Reshaping an antibody against an HMA domain protein

The target is a protein containing an HMA (heavy-metal-associated) domain. The site covers helices and nearby loops, with an acidic stretch beside a hydrophobic patch bordered by lysines. All structures and outcomes here are computed rather than measured, so real binding may differ.

Target sequence: METKELKFKTNINCSGCVSKVKPFLDKLEGLEAWEVDTENPDKVLSVKISQATDEEIIDTIEEVGFEAELIKE

Starting antibody Fv: VH: QVQLQQSGPRLVRPSQTLSLTCAISGDSVSSEKIRWSWIRQSPSRGLEWLGRTYYKSGWKNDYAVSVKSRITVNPDTSRNQFTLQLNSVTPEDTALYYCARMVTGTPELGFDYWGQGTLVTVSS VL: QSALTQPASVSGSPGQSITISCTGTSSDSGKYNFVSWYQQHPDKAPKVLLYDYKKRVSGVSSRFSGSKSGNTASLTISGLQAEDQADYHCSSILDVHTRVFGGGTKLTVL

Folding the sequences together gives this model.
């Protein structure tokens, strides 16, 4: 399975905020793993994807009330 | 102040297409944080969300599985409105139809503005 | 069947408190952070009362409060008044792009 890793700057800043995104990220097809570092100043969302796109991840985050911006190299 | 004004015929014959229009004032149909929905209400099924249209890097639509094969929701930016088309109607589509606004993101206020409602009867 | 289940009716007397439940399937408990509640008087469009399961819309009386536990969100109306007699609907996300309503609850004030 070919995967790549992406990171996003977000405003997901607490464990309750993580619980809001979890049911939707867990069901997103082609998103293999994800984690939010709420202790990081940028609240970094790290993902491993096979078929999902950065646009689909951002869309999911935004539809449930948060912001996400792809971190480029 | 946001207002949603509905229009369209109240009687539709079986197998025909139900068409309704929702005119928007106080907001833009192309506002990127807004989702424009159609919702119907009947005694047997209560409130049913049917679908939505919205603009985010292009126009997008989402439809409820129960009507997905028959529904189209289209924006009209020149008239600042959006429409419902429901094809191949049966008497089970008889309902009070509402258009409604939802702000996405943080308020997720739910459906904060509703049209006045249009009772559509599907009958021969 | 509806993805959100509400009791068909509830009743209470003026001054009492009542609670209306909204229960989803057990597999998606986090979705109940997104419950919104609507009040609908006869011949009127629904009016949003609460969002994020517990946050009141501006202008809504503090007699209306919300809570959740597991896959159940609850609307509580304290100090029940005659004008609270109405239908109450819950709504939530089915997936990020679609919404669902509960079956509705008729509140009678006796």
């Amino acid at each position: 399975m070919e995967t790549k890793e992406l990171k996003f700057k977000t405003n997901i800043n607490c464990s309750g905020c993580v619980s809001k995104v979890k049911p939707f990220l867990d069901k997103l097809e082609g998103l293999e793993a994800w984690e939010v570092d709420t202790e990081n100043p940028d609240k970094v969302l790290s993902v491993k994807i096979s078929q999902a796109t950065d646009e689909e991840i951002i869309d999911t985050i935004e539809e449930v009330g948060f912001e996400a911006e792809l971190i480029k190299e | 102040q946001v207002q949603l004004q509905q229009s369209g015929p109240r009687l539709v014959r079986p197998s025909q297409t139900l068409s309704l229009t929702c005119a928007i004032s106080g907001d833009s149909v192309s506002s990127e944080k807004i989702r424009w929905s159609w919702i119907r209400q009947s005694p047997s099924r209560g409130l049913e969300w049917l679908g939505r249209t919205y603009y985010k890097s292009g126009w997008k639509n989402d439809y409820a599985v129960s009507v997905k094969s028959r529904i189209t929701v289209n924006p009209d930016t020149s008239r600042n409105q959006f429409t419902l088309q429901l094809n191949s109607v049966t008497p089970e589509d008889t309902a009070l139809y509402y258009c409604a606004r939802m702000v996405t993101g943080t308020p997720e206020l739910g459906f904060d503005y509703w049209g006045q409602g249009t009772l559509v009867t599907v009958s021969s | 069947q509806s993805a959100l289940t509400q009791p068909a009716s509830v009743s209470g007397s003026p001054g009492q408190s009542i609670t209306i439940s909204c229960t989803g399937t057990s597999s998606d408990s986090g979705k109940y952070n997104f419950v919104s509640w609507y009040q609908q008087h006869p011949d009127k469009a629904p009016k949003v009362l609460l969002y994020d399961y517990k946050k009141r819309v501006s202008g809504v009386s503090s007699r209306f409060s919300g809570s959740k536990s597991g896959n159940t969100a609850s609307l509580t109306i304290s100090g029940l008044q005659a004008e609270d007699q109405a239908d109450y609907h819950c709504s939530s996300i089915l997936d990020v792009h679609t919404r669902v309503f509960g079956g509705g609850t008729k509140l009678t004030v006796l």

The prefixes H: and L: mark the antibody's heavy and light chains, while target residues have none. Numbering is sequential along each chain.

Problem: How does the starting design respond to L:G30M with L:F34W?

Solution: The pair is inferior by the score. L:Gly30 originally grazes Ser19 and Pro23, while L:Phe34 rests against Lys20, Phe24 and Val64. With both enlarged, the antibody cannot be placed reliably, so crowding is only a guess.

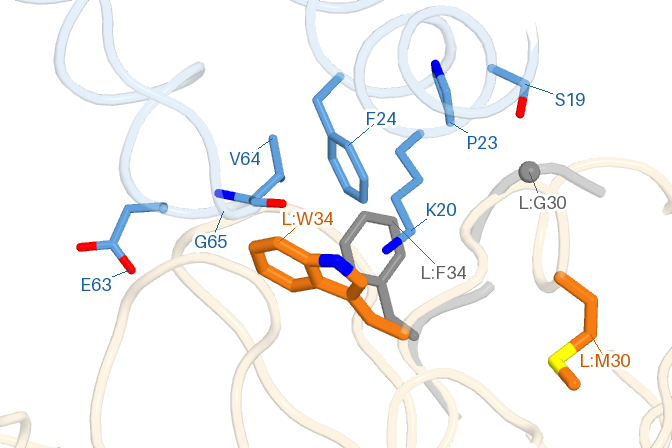
L:G30M and L:F34W near Pro23 and Phe24, with old side chains gray, new ones orange and target residues blue. The close-ups each come from a single predicted structure, whose polar contacts are dashed; the description keeps to bonds found in a majority of the models.

Problem: What does H:K56H do?

Solution: The calculation disfavors it. H:Lys56 forms salt bridges with Asp59 and Glu62. The variant's position is uncertain, but histidine, shorter and mostly neutral, probably cannot replace them.

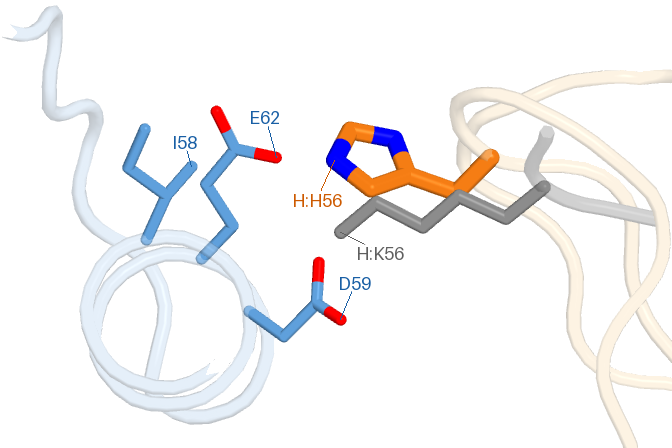
H:K56H beside Asp59 and Glu62.

Problem: What about H:Y54H with L:D95I?

Solution: Together they are predicted to destabilize the complex. H:Tyr54 only brushes Glu63, as L:Asp95 does Phe24. These faint contacts do not explain the result, and the variant gives no dependable structure.

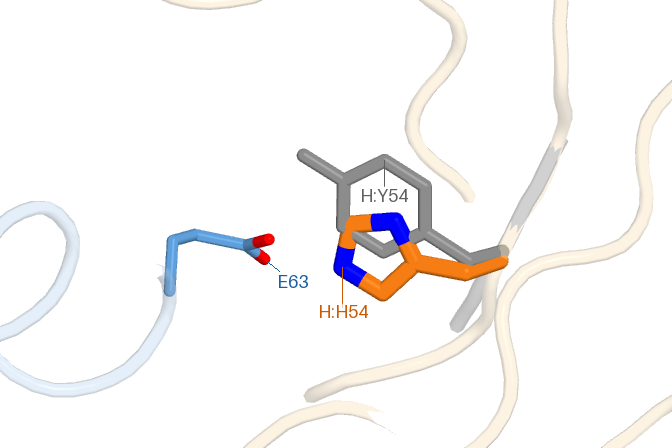
H:Y54H near Glu63, overlaid on the earlier pose.

Problem: How does L:G30M fare alone?

Solution: It is inferior by the score. Even without the tryptophan, placement becomes uncertain. Methionine may be too large for the space by Ser19 and Pro23.

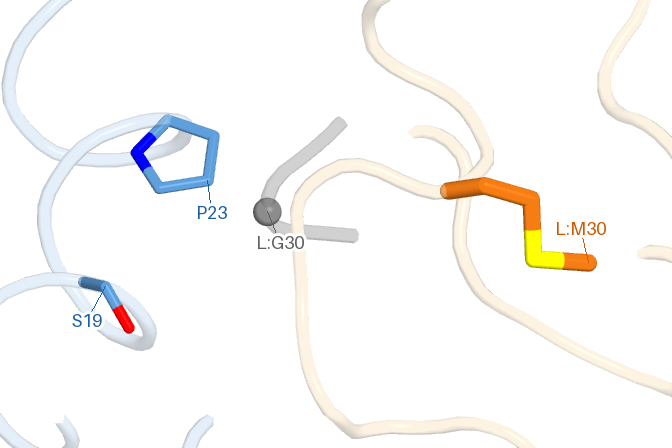
L:G30M near Ser19 and Pro23, overlaid on the earlier pose.

Problem: What follows from H:T104V with L:V96I?

Solution: This variant is far superior by the score and becomes the best design so far. Where threonine only grazes Glu63, H:Val104 sits against Glu62 and Glu63, plausibly along their carbon stems. L:Ile96 keeps valine's partners, Phe24, Thr60 and Glu63, with a larger nonpolar surface. Elsewhere, H:Lys33 gains salt bridges to Glu62 and Glu67, while the links from L:Asp28 to Lys27 and L:His97 to Asp59 disappear. Both changes carry forward, and neither can be credited alone.

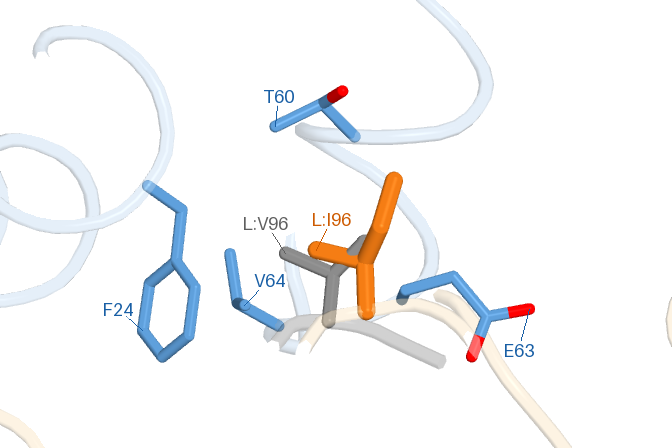
L:V96I among Phe24, Thr60, Glu63 and Val64.

Problem: What happens with H:G105Y and H:T106R?

Solution: The calculation disfavors them. H:Gly105 shares a backbone hydrogen bond with Glu62, and H:Thr106 bonds to Asn11, Gly65 and Glu67. Tyrosine instead leans on Phe66 and Glu67, while arginine finds no lasting partner. The new packing apparently cannot repay the lost bonds.

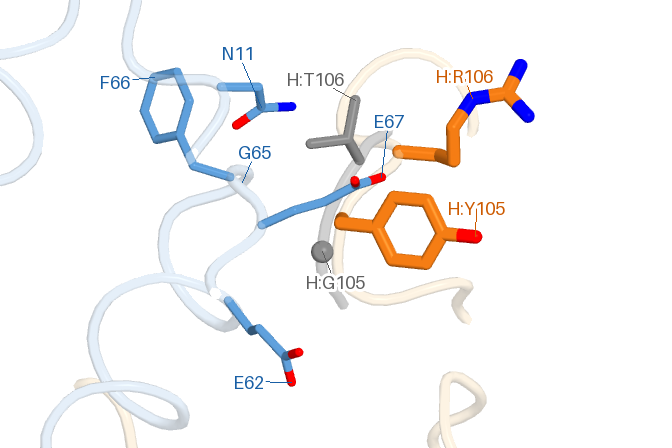
H:G105Y and H:T106R with Asn11, Glu62, Phe66 and Glu67.

Problem: What is the effect of H:R52G?

Solution: It is predicted to destabilize the complex greatly. Glycine cannot make the salt bridge from H:Arg52 to Glu63, and no trustworthy arrangement emerges, suggesting that this charge pair is an anchor.

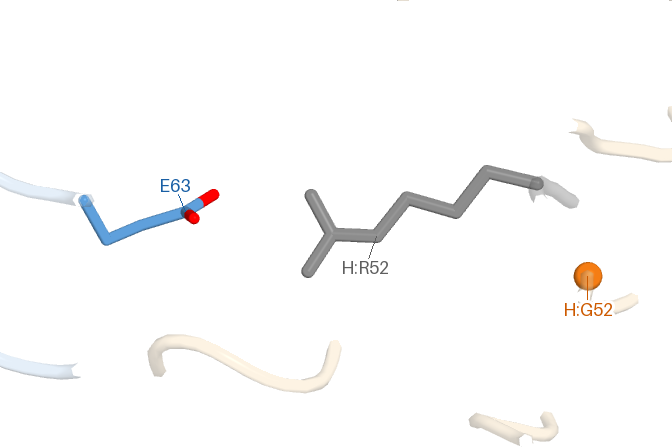
H:R52G beside Glu63.

Problem: How do H:S57D and L:I96Y perform?

Solution: They are far inferior by the score. The variant cannot be positioned with confidence. Aspartate may repel Glu55, which H:Ser57 skims, and tyrosine may overfill isoleucine's place against Phe24, Thr60 and Glu63.

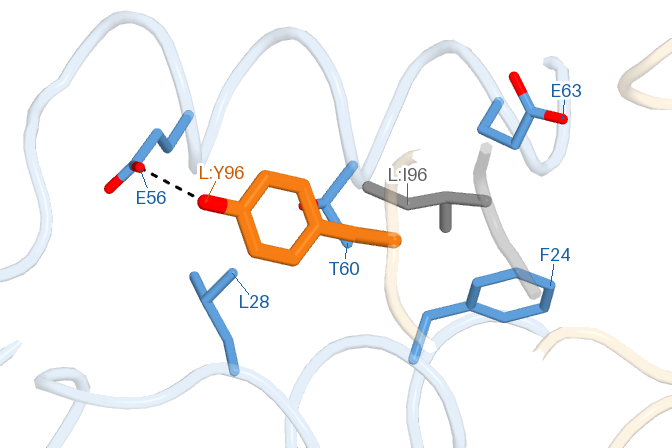
L:I96Y near Phe24, Thr60 and Glu63.

Problem: Where does H:K33N lead?

Solution: The calculation strongly disfavors it. H:Lys33 bridges Glu62 and Glu67. Short, neutral asparagine leaves the docking unresolved, probably because it lacks both the reach and the charge.

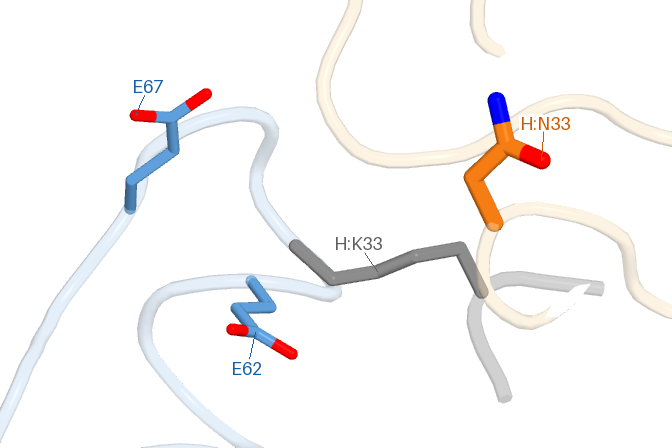
H:K33N with Glu62 and Glu67.

Problem: What comes of H:T106A with L:D52S?

Solution: The pair is far inferior by the score. Alanine trades threonine's hydrogen bonds for glancing contacts, and serine gives up the salt bridge from L:Asp52 to Lys20. Either loss could be responsible.

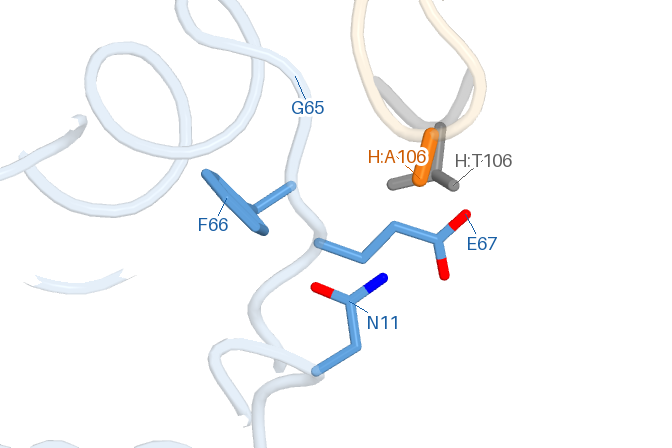
H:T106A near Asn11, Gly65 and Glu67.

Problem: And H:T106V with L:I96D?

Solution: A large destabilization is predicted. Valine has threonine's shape without its hydroxyl and retains only a faint contact with Gly65. Aspartate loses isoleucine's packing, and its charge probably suits neither Phe24 nor Glu63. The two effects cannot be separated.

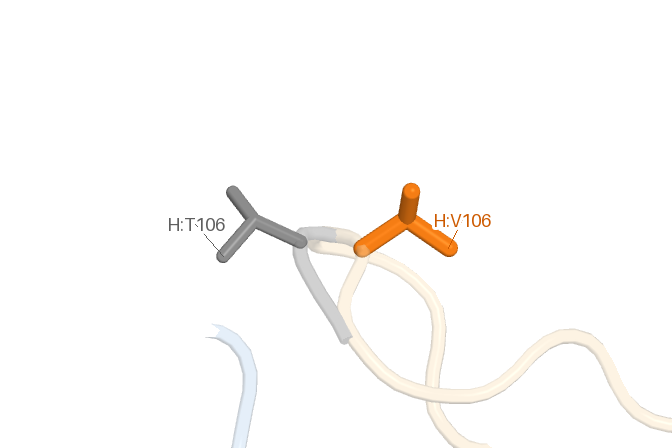
H:T106V, with the old binder overlaid on the new pose.

Problem: What does L:F34Y bring?

Solution: It is disfavored by the calculation. The ring keeps its neighbors and adds a hydrogen bond to the Lys20 backbone, and L:Asp28 regains Lys27. However, H:Lys33 loses its bridge to Glu62, and packing is lost at Val64 and Glu67. A local gain seems to cost more elsewhere.

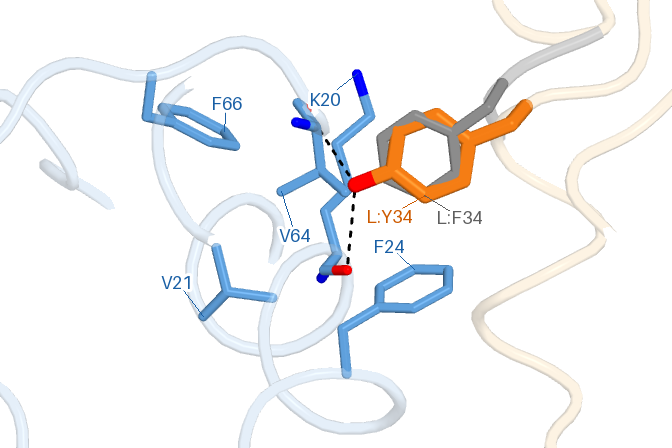
L:F34Y among Lys20, Phe24 and Val64.

Problem: How does H:K56W compare?

Solution: By the score, it is far inferior. No reliable complex is obtained, but bulky, uncharged tryptophan presumably cannot stand in for lysine between Asp59 and Glu62.

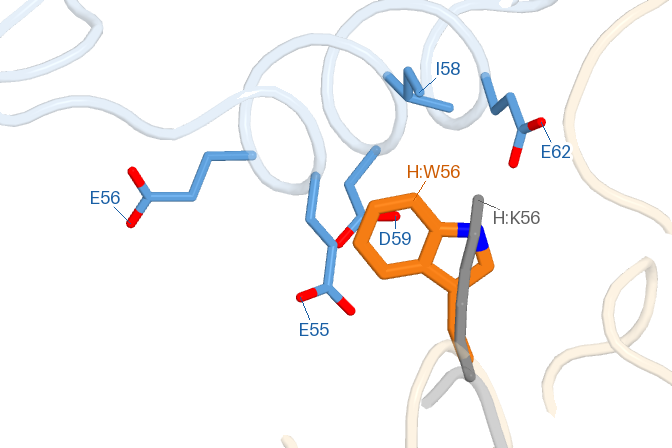
H:K56W near Asp59 and Glu62, overlaid on the earlier pose.

Problem: What results from H:G105R?

Solution: It is predicted to destabilize the complex. The backbone bond to Glu62 vanishes, arginine merely skims Gly65 and Glu67, and H:Lys33 loses both salt bridges. As with tyrosine here, a side chain may keep the loop from seating closely.

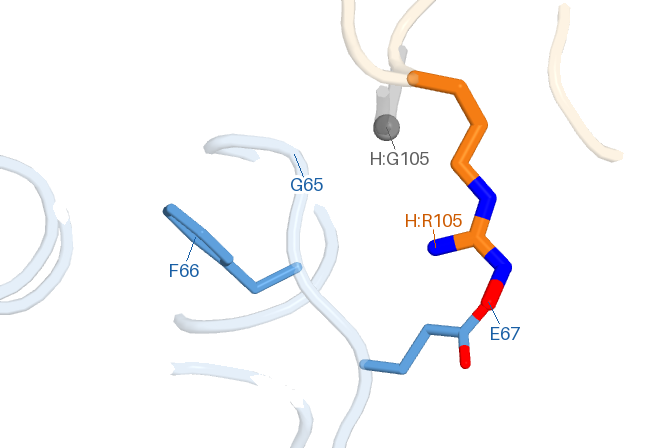
H:G105R near Gly65 and Glu67, with the old binder overlaid on the new pose.

Problem: How does H:E108Y turn out?

Solution: The calculation favors it, making it the best design so far. Glutamate lightly contacts Glu63 and Gly65, and tyrosine only Gly65, so contacts do not explain the gain. Removing a negative charge near an acidic surface may ease repulsion.

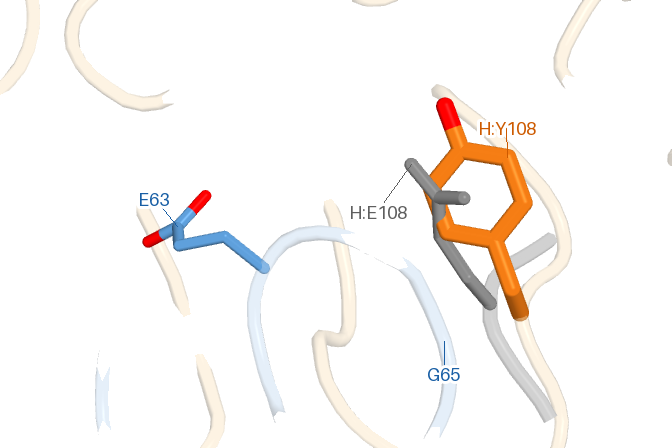
H:E108Y near Glu63 and Gly65.

Problem: What about H:K56R with L:G30A?

Solution: The score is about level, and neither change is kept. Arginine preserves the bridges to Asp59 and Glu62, suggesting that positive charge is what matters there. Alanine meets Pro23 where glycine has no consistent contact, with no net benefit for the pair.

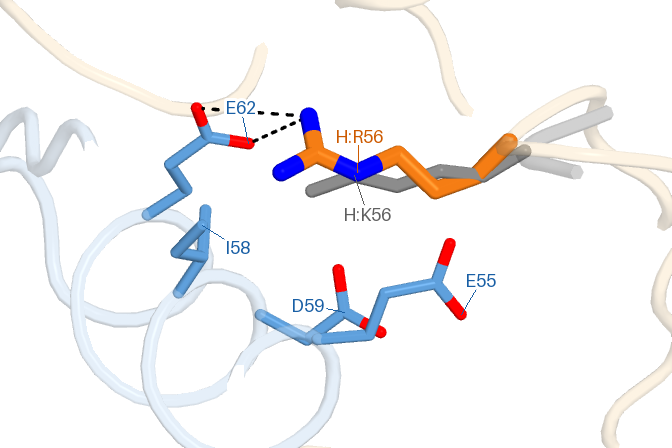
H:K56R beside Asp59 and Glu62.

Problem: What do H:K33G and L:I96L do?

Solution: They are strongly disfavored by the calculation. Leucine keeps isoleucine's partners, whereas glycine forfeits the bridges to Glu62 and Glu67. Given H:K33N, the missing lysine is the likelier cause, though leucine may contribute.

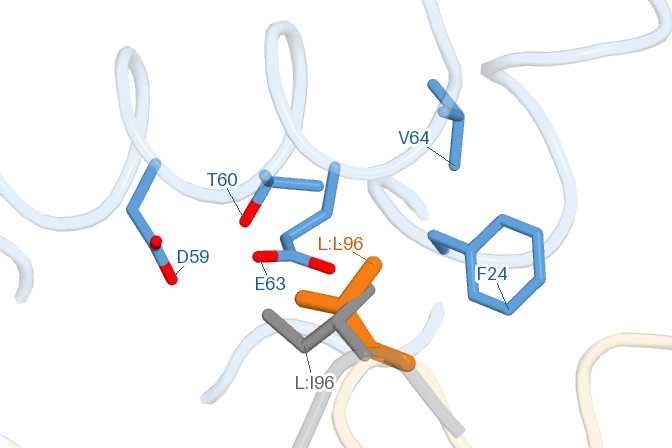
L:I96L among Phe24, Thr60 and Glu63.

The best design overall carries H:T104V, H:E108Y and L:V96I. It is far superior to the start by the score, and its interface is predicted with moderate confidence.

Final sequence: VH: QVQLQQSGPRLVRPSQTLSLTCAISGDSVSSEKIRWSWIRQSPSRGLEWLGRTYYKSGWKNDYAVSVKSRITVNPDTSRNQFTLQLNSVTPEDTALYYCARMVVGTPYLGFDYWGQGTLVTVSS VL: QSALTQPASVSGSPGQSITISCTGTSSDSGKYNFVSWYQQHPDKAPKVLLYDYKKRVSGVSSRFSGSKSGNTASLTISGLQAEDQADYHCSSILDIHTRVFGGGTKLTVL

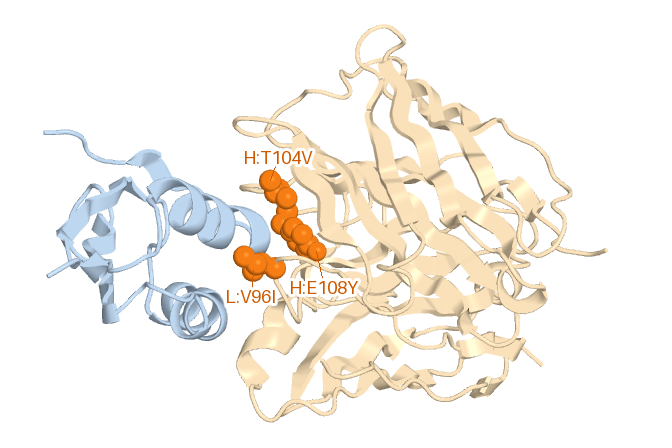
The final complex, with the target pale blue, the binder pale orange and the changed side chains as orange spheres.

Against this target, the predictions favor positive side chains facing the acidic stretch: H:Lys33 at Glu62 and Glu67, H:Arg35, H:Arg52 and L:Arg99 at Glu63, H:Lys60 at Glu55, and lysine or arginine at H:56 for Asp59 and Glu62. Around Phe24 they favor nonpolar L:Phe34, L:Ile93 and L:Ile96, with L:Asp52 meeting Lys20 nearby. The heavy-chain loop does best with valine at H:104, glycine at H:105, hydrogen-bonding threonine at H:106 and neutral tyrosine at H:108. The predictions argue against removing the positive anchors, disturbing that loop's hydrogen bonds, placing large side chains at L:30 or H:105, or enlarging L:Phe34.